# Reshaping a minibinder against a sponge death domain protein

The binder covered a mostly helical surface of a death domain-containing protein from Amphimedon queenslandica. One stretch of that surface displayed hydrophobic side chains beside aspartates, while another offered polar and basic groups.

Target sequence: AETSESPPSKRSRTVQPTGLLDTSNLIDVLDVLGKHGYSGVSYYKLGLRLGLHSGTLDVIEKDNKGDTNSCLRKCLTAWLEQRDSVMRRGRPTYDTLIQALRDEGENAVADGIERDINSKE

Starting 64-residue minibinder: QAAAAAEDAEDEAELERLFRNYFEYKGKKYPNMDERVRSMRNYLSDRDYRIALRVYREWKRENQ

This is the structural model for those sequences.
Amino acid sequence: AETSESPPSKRSRTVQPTGLLDTSNLIDVLDVLGKHGYSGVSYYKLGLRLGLHSGTLDVIEKDNKGDTNSCLRKCLTAWLEQRDSVMRRGRPTYDTLIQALRDEGENAVADGIERDINSKE
Amino acid sequence: QAAAAAEDAEDEAELERLFRNYFEYKGKKYPNMDERVRSMRNYLSDRDYRIALRVYREWKRENQ
Repeated sequence: AETSESPPSKRSRTVQPTGLLDTSNLIDVLDVLGKHGYSGVSYYKLGLRLGLHSGTLDVIEKDNKGDTNSCLRKCLTAWLEQRDSVMRRGRPTYDTLIQALRDEGENAVADGIERDINSKE
Repeated sequence: QAAAAAEDAEDEAELERLFRNYFEYKGKKYPNMDERVRSMRNYLSDRDYRIALRVYREWKRENQ
């Protein structure tokens, strides 16, 4: 028999990792970035900060030839797939994304995303 | 040319699946999905936006 140290709770615990994102979240990530005015022009630098290697980002850039929206989507897809050194920089979470944006100086975007994930649904 | 078309077709199929899941999850949770979908134009390529619109219209028909 197991005893609880706090008030009794009927909550079941989910086993899923806290805050971990994957490719099923891609559209949500793009939406929240766009909602808060992230242009995607600096996607390459963001990708590096998220742990992607320049080789991956160079291929994305070459294959999409200045289509900023396509480049950003492919970059975030690679991040959510945990390619390159993403796991060393931190697992794909909104907290990791927010920190990378702050490190780029995109503080307004980061603040907006943080408000959204910390409040309303 | 043929290989590039096959890669584009596979990318489109994955995007269709992702947009479909997005609308299934969000479409009954949030008001005014029409406005939300229109705003996607700002962060999607023209091609990706056309895919999103097609999937959204199909989803709306099924949920009307």

All structures and outcomes here were computed, so a prediction, not an assay, settled each comparison.

At the start, binder L18, F19 and Y22 gathered around target I27. Binder D11 and D48 formed salt bridges with target R73, while binder K26 and R36 paired with target D28 and D31, respectively. Each mutant was made from, and compared with, the current lead, meaning the best design so far. Every swap was in the binder.

## A4R and N21R

A4R with N21R appeared to have no real effect on predicted binding. Neither helix 1 position had made steady contact before. Now R4 formed a salt bridge with target D63, and R21 lay against target S24. Added contacts alone were not enough, and the starting design remained the current lead.

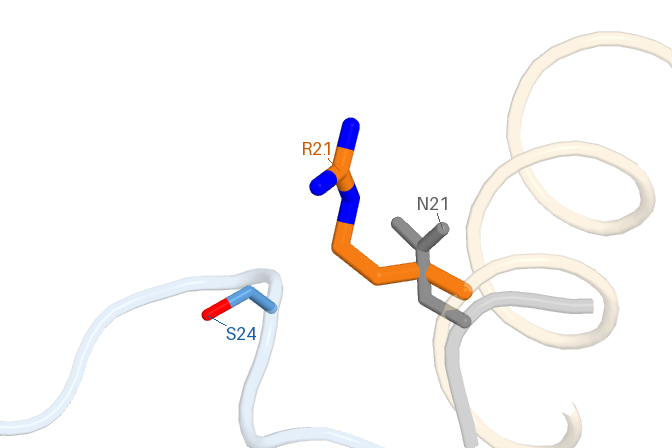
N21R beside target S24, with the old side chain gray, the new one orange and the target blue. Each close-up shows one of several predicted models, with close polar atoms joined by dashes; the discussion ignores those that don't recur across predictions.

## L15A, Y30A and R47I

The binder was modified through L15A, Y30A and R47I, and its predicted affinity fell sharply. L15 in helix 1 had rested against target R73, which alanine hardly reached. Loop residue 30 lost target E121. I47 removed a positive charge near target R73, but binder D11 lost its bridge to that arginine, and binder Y22 left target D28. The losses probably outweighed any relief from repulsion, and the swaps were dropped.

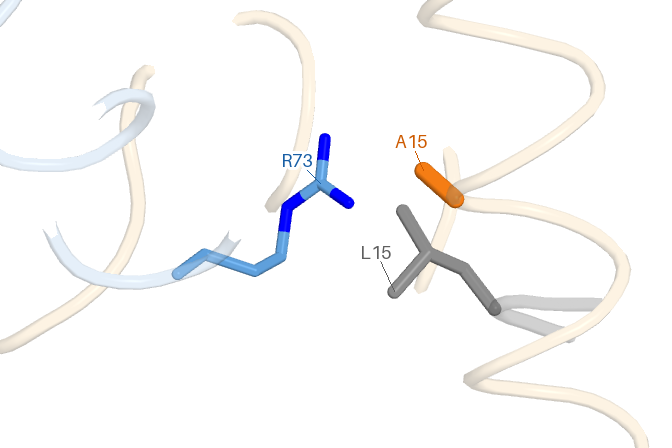
L15A beside target R73.

## M40K, R47K and D48G

The outcome of M40K, R47K and D48G was a large loss of predicted binding, with no reliable placement on the target. M40 in helix 2 had grazed target I27, so lysine may have brought charge too near a hydrophobic patch. In helix 3, K47 stayed positive, while G48 removed an acid that had paired with target R73. None was kept.

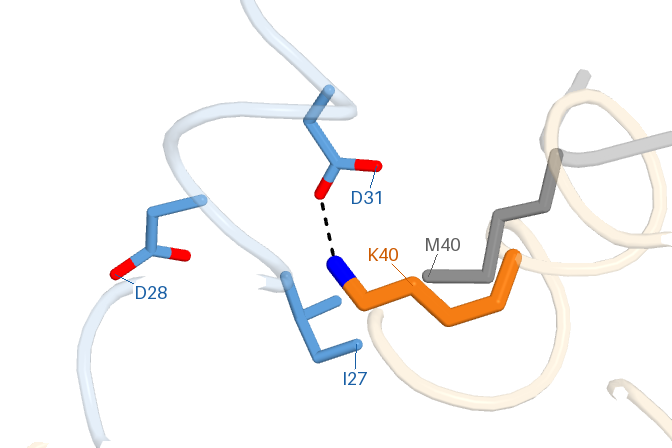
M40K with target I27, D28 and D31.

## L18F, F19M and N42T

As a result of L18F, F19M and N42T, much predicted affinity was lost. L18 had touched target L26 and I27, whereas F18 met T23, L26 and T77. M19 retained contact with target I27, and T42, like the asparagine, only brushed target N69. Binder E14 also came near the like-charged target E81. Poorer coverage of I27 or this repulsion may have contributed, and the current lead stood.

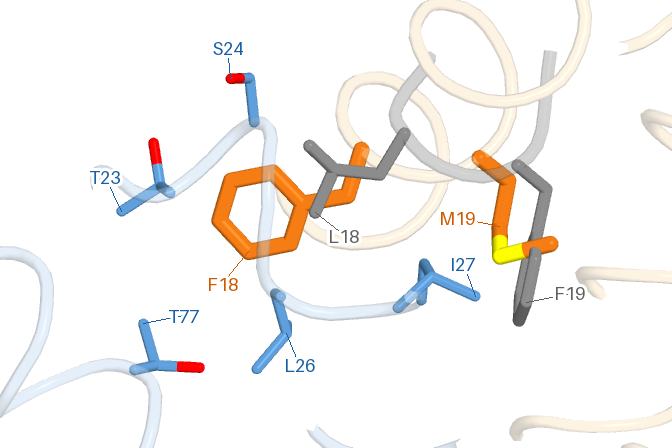
L18F and F19M with target T23, S24, L26, I27 and T77.

## Y30D and L44A

The loop swaps Y30D and L44A appeared to impair predicted binding severely, leaving the binder's position uncertain. Y30 had leaned on target E121, which aspartate could repel. L44 had hydrogen-bonded to target N69 through its backbone, which alanine retains, so that contact offered no direct explanation. Both were discarded.

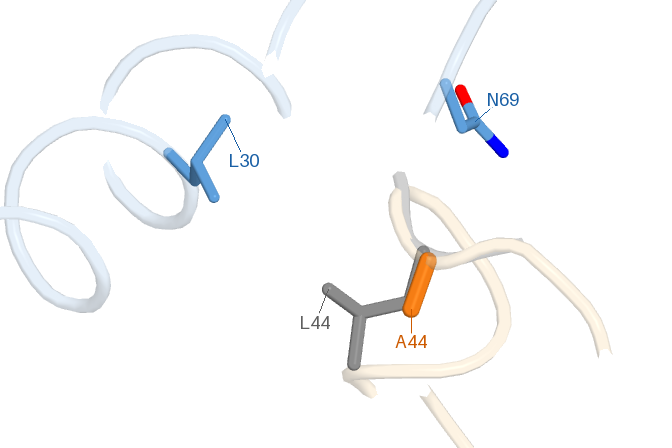
L44A with target L30 and N69.

## L18F, Y22N and K26V

Helix 1 was altered through L18F, Y22N and K26V, and computed affinity plunged. No dependable complex emerged. L18 and Y22 had covered target I27, and K26 had paired with target D28. Asparagine offers little hydrophobic surface and valine cannot form a salt bridge, so packing and charge pairing may both have suffered. The mutant was set aside.

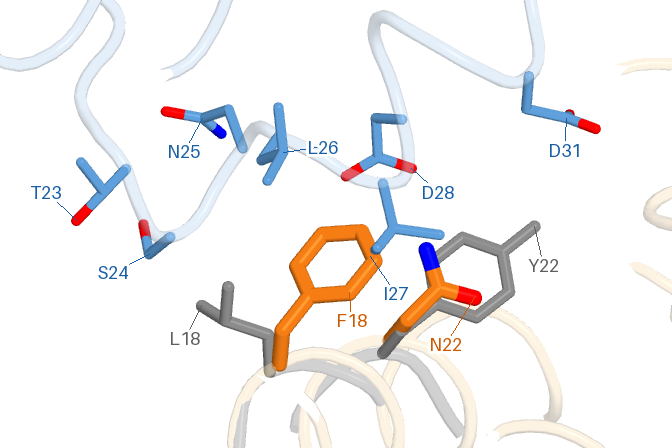
L18F and Y22N laid onto the earlier design's pose, near target L26, I27, D28 and D31.

## L15W, L18F and S45Y

The outcome of L15W, L18F and S45Y was a steep loss of modelled binding, without a trustworthy bound arrangement. L15 had lain against target R73, L18 against target L26 and I27, and loop residue S45 had skimmed target D67, N69 and S70. Each swap added bulk, suggesting crowding, and none was retained.

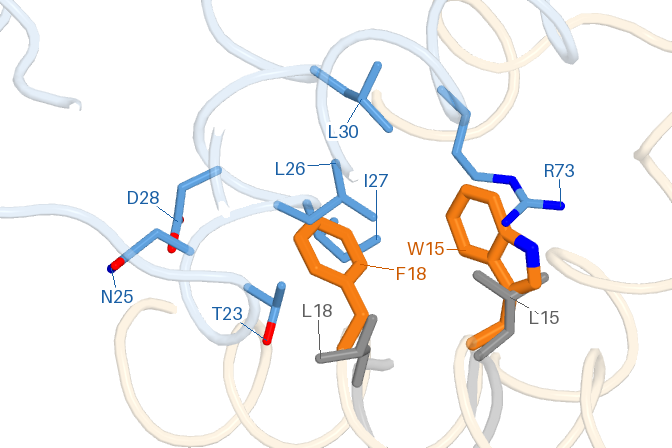
L18F and L15W overlaid on the earlier design's pose, near target L26, I27, L30 and R73.

## D11Y, F19I and R41N

As a result of D11Y, F19I and R41N, predicted affinity dropped far below the current lead's, and the binder could not be placed reliably. Tyrosine removed the charge that had paired with target R73, and isoleucine replaced a ring on target I27. R41 had scarcely met target N69. Both sides of the site may have been disturbed, and the mutant was dropped.

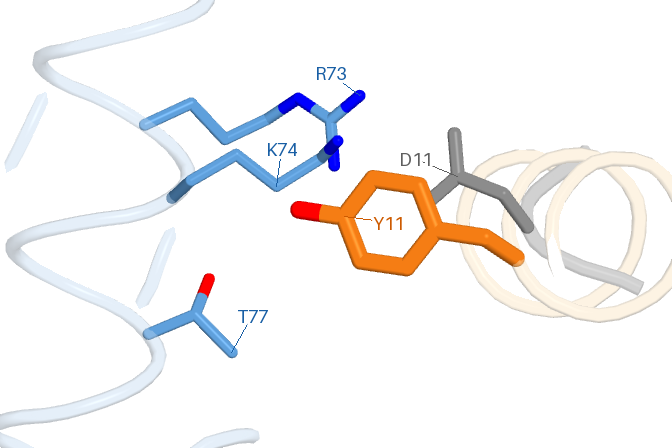
D11Y laid onto the earlier design's pose, with target R73, K74 and T77.

## Y30M, R41A and D48Q

Y30M, R41A and D48Q appeared to weaken predicted binding greatly, with no convincing complex. Y30 had contacted target E121, and R41 had only brushed target N69. Glutamine at 48 was polar but neutral, so it could not reproduce the salt bridge to target R73, one plausible cost. The current lead was unchanged.

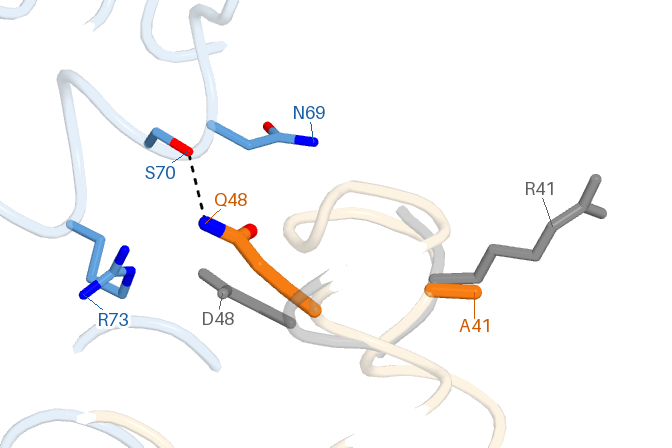
D48Q and R41A with target N69, S70 and R73.

## F19N, M40W and R47H

The binder was changed through F19N, M40W and R47H, and its expected affinity fell steeply. Its placement became uncertain. F19 had rested on target I27 and M40 had just reached it, so polarity at one position and bulk at the other may have spoiled that fit. Any benefit from replacing R47 near target R73 stayed hidden, and nothing was kept.

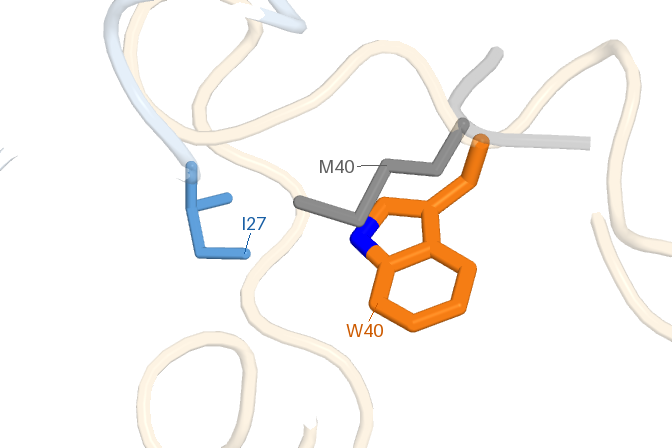
M40W overlaid on the earlier design's pose, beside target I27.

## A4R, E14F and W59Y

The outcome of A4R, E14F and W59Y was a gain in predicted binding. None of these positions had made steady contact. In helix 1, R4 now bridged to target D63, and F14 settled against target T23, L26 and T77, where leucine and the threonine methyl groups could suit a nonpolar ring. Y59 in helix 3 stayed off the interface. Binder Y22 lost contact with target D28, and binder Y43 lost its hydrogen bond to target D31.

A4R had earlier brought no gain alongside N21R, which made the new packing a plausible explanation, although no mutant isolated it. All three swaps passed into the new current lead.

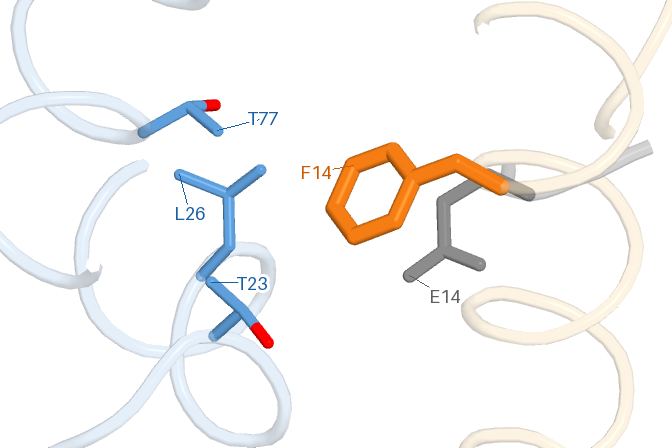
E14F with target T23, L26 and T77.

## M33L and S39R

As a result of M33L and S39R, both in helix 2, predicted affinity was gained. Position 33 made no steady contact before or after. S39 had made none either, but the longer, positive arginine formed a salt bridge with target D31. That pairing may have helped, though an effect of L33 within the binder could not be excluded. This mutant became the current lead.

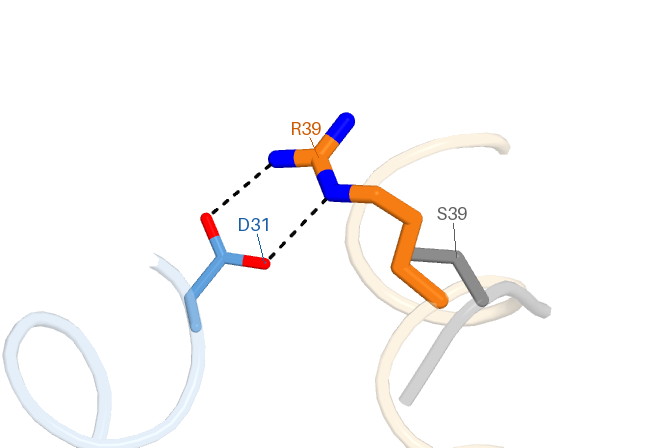
S39R beside target D31.

## D11V, K26H and Y43S

D11V, K26H and Y43S appeared to damage modelled binding badly, leaving no reliable complex. Valine could not pair with target R73 as D11 had, and mostly neutral histidine was probably a poor substitute for lysine at target D28. Serine lacked the ring that had covered target L30 and D31. The swaps were discarded.

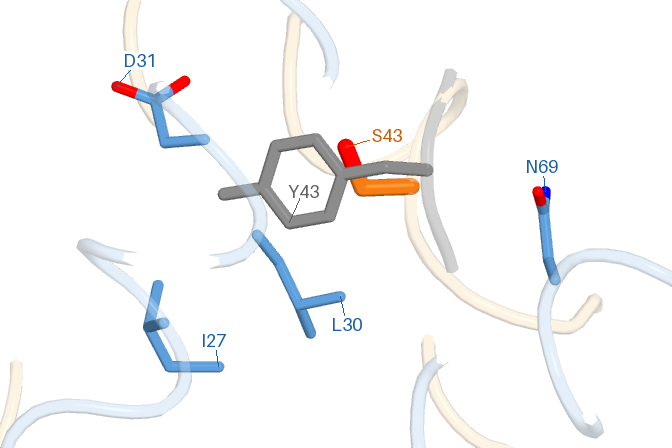
Y43S laid onto the earlier design's pose, with target I27, L30, D31 and N69.

## D11E and F19R

Helix 1 was modified through D11E and F19R, and predicted affinity fell heavily, with the bound position unresolved. Glutamate kept the charge that had paired with target R73 but lengthened its reach. Arginine put charge where F19 had met hydrophobic target I27. Either could have upset the fit, and neither was kept.

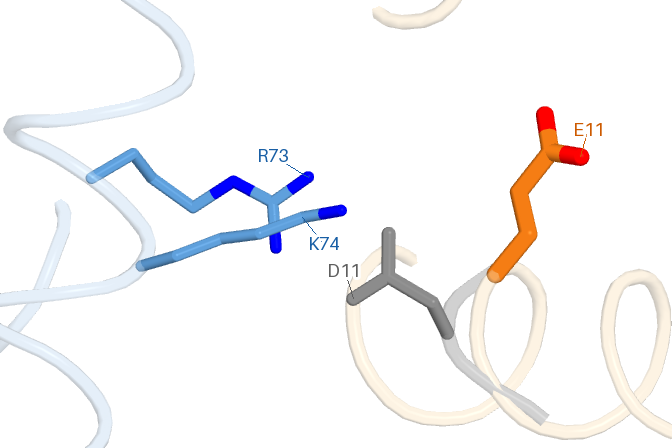
D11E overlaid on the earlier design's pose, with target R73 and K74.

## L18S and Y22R

The outcome of L18S and Y22R was a loss of predicted binding, though milder than the earlier losses. L18 had spanned target S24, L26 and I27, while serine met only I27. R22 kept the tyrosine's contact with I27 and added salt bridges to target D28 and D31, and binder Y43 regained its hydrogen bond to D31. However, binder K26 lost target D28, and binder F14 lost target T77. The new polar contacts apparently did not repay those losses, so the current lead stayed.

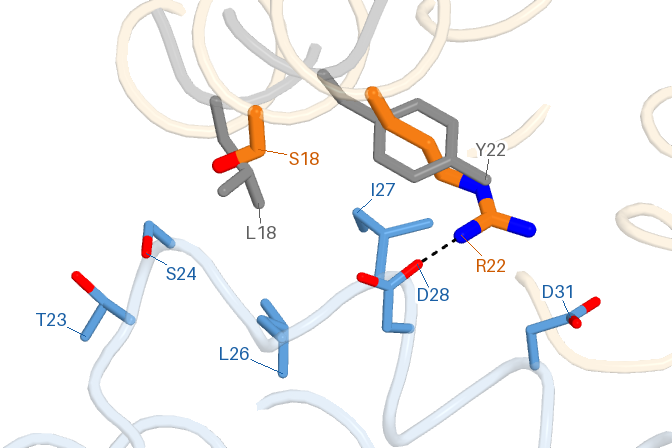
L18S and Y22R with target S24, L26, I27, D28 and D31.

## R39Y, Y43M and D48N

As a result of R39Y, Y43M and D48N, a great deal of computed affinity was lost, along with any dependable placement. The swaps removed the charges that had paired R39 with target D31 and D48 with target R73, and replaced the ring on target L30 and D31 with a flexible chain. Their separate costs were unknown, and none was carried forward.

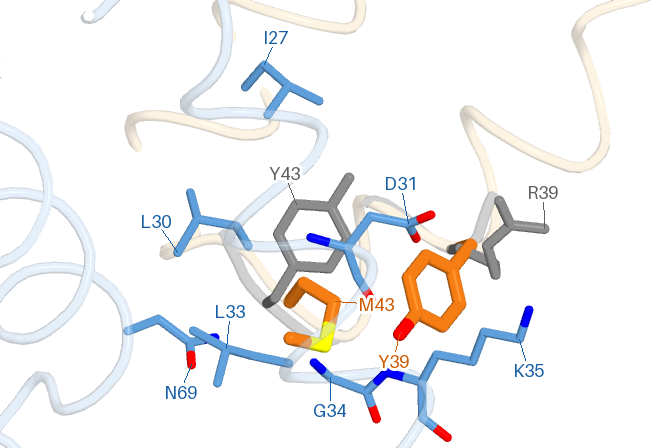
Y43M and R39Y laid onto the earlier design's pose, near target I27, L30, D31 and N69.

## The final design

The best design carried A4R, E14F, M33L, S39R and W59Y. Its predicted binding was far better than the starting design's, and its interface was modelled with confidence.

Final sequence: QAARAAEDAEDEAFLERLFRNYFEYKGKKYPNLDERVRRMRNYLSDRDYRIALRVYREYKRENQ

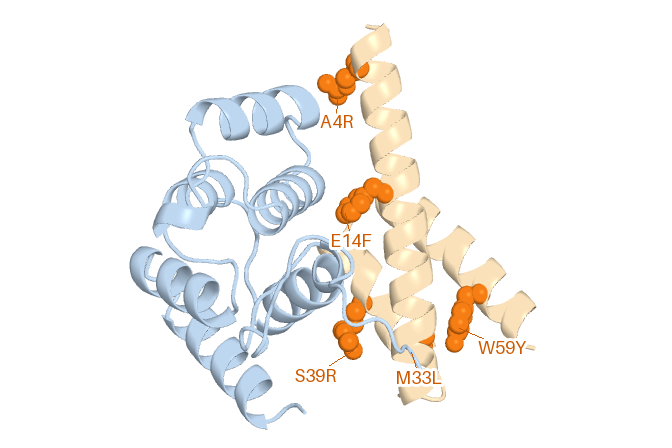
The whole final complex, with the target pale blue, the binder pale orange and side chains that differ from the start as orange spheres.

## What this target wanted from a binder

The predictions favored a hydrophobic core flanked by complementary charges. Binder F14, L18, F19 and Y22 supplied nonpolar or aromatic cover around target L26 and I27, and binder Y43 covered target L30 and D31. Target R73 was met by acids at binder positions 11 and 48 and leucine at 15. Positive side chains at binder positions 26 and 39 matched target D28 and D31, while the value of binder R4 at target D63 was less clear.

Because swaps always came in groups, these preferences remained inferences. The predictions argued against neutralizing the acids facing target R73, shrinking the packing side chains, enlarging binder L18, or putting polar or charged groups at binder positions 18 and 19, beside target I27.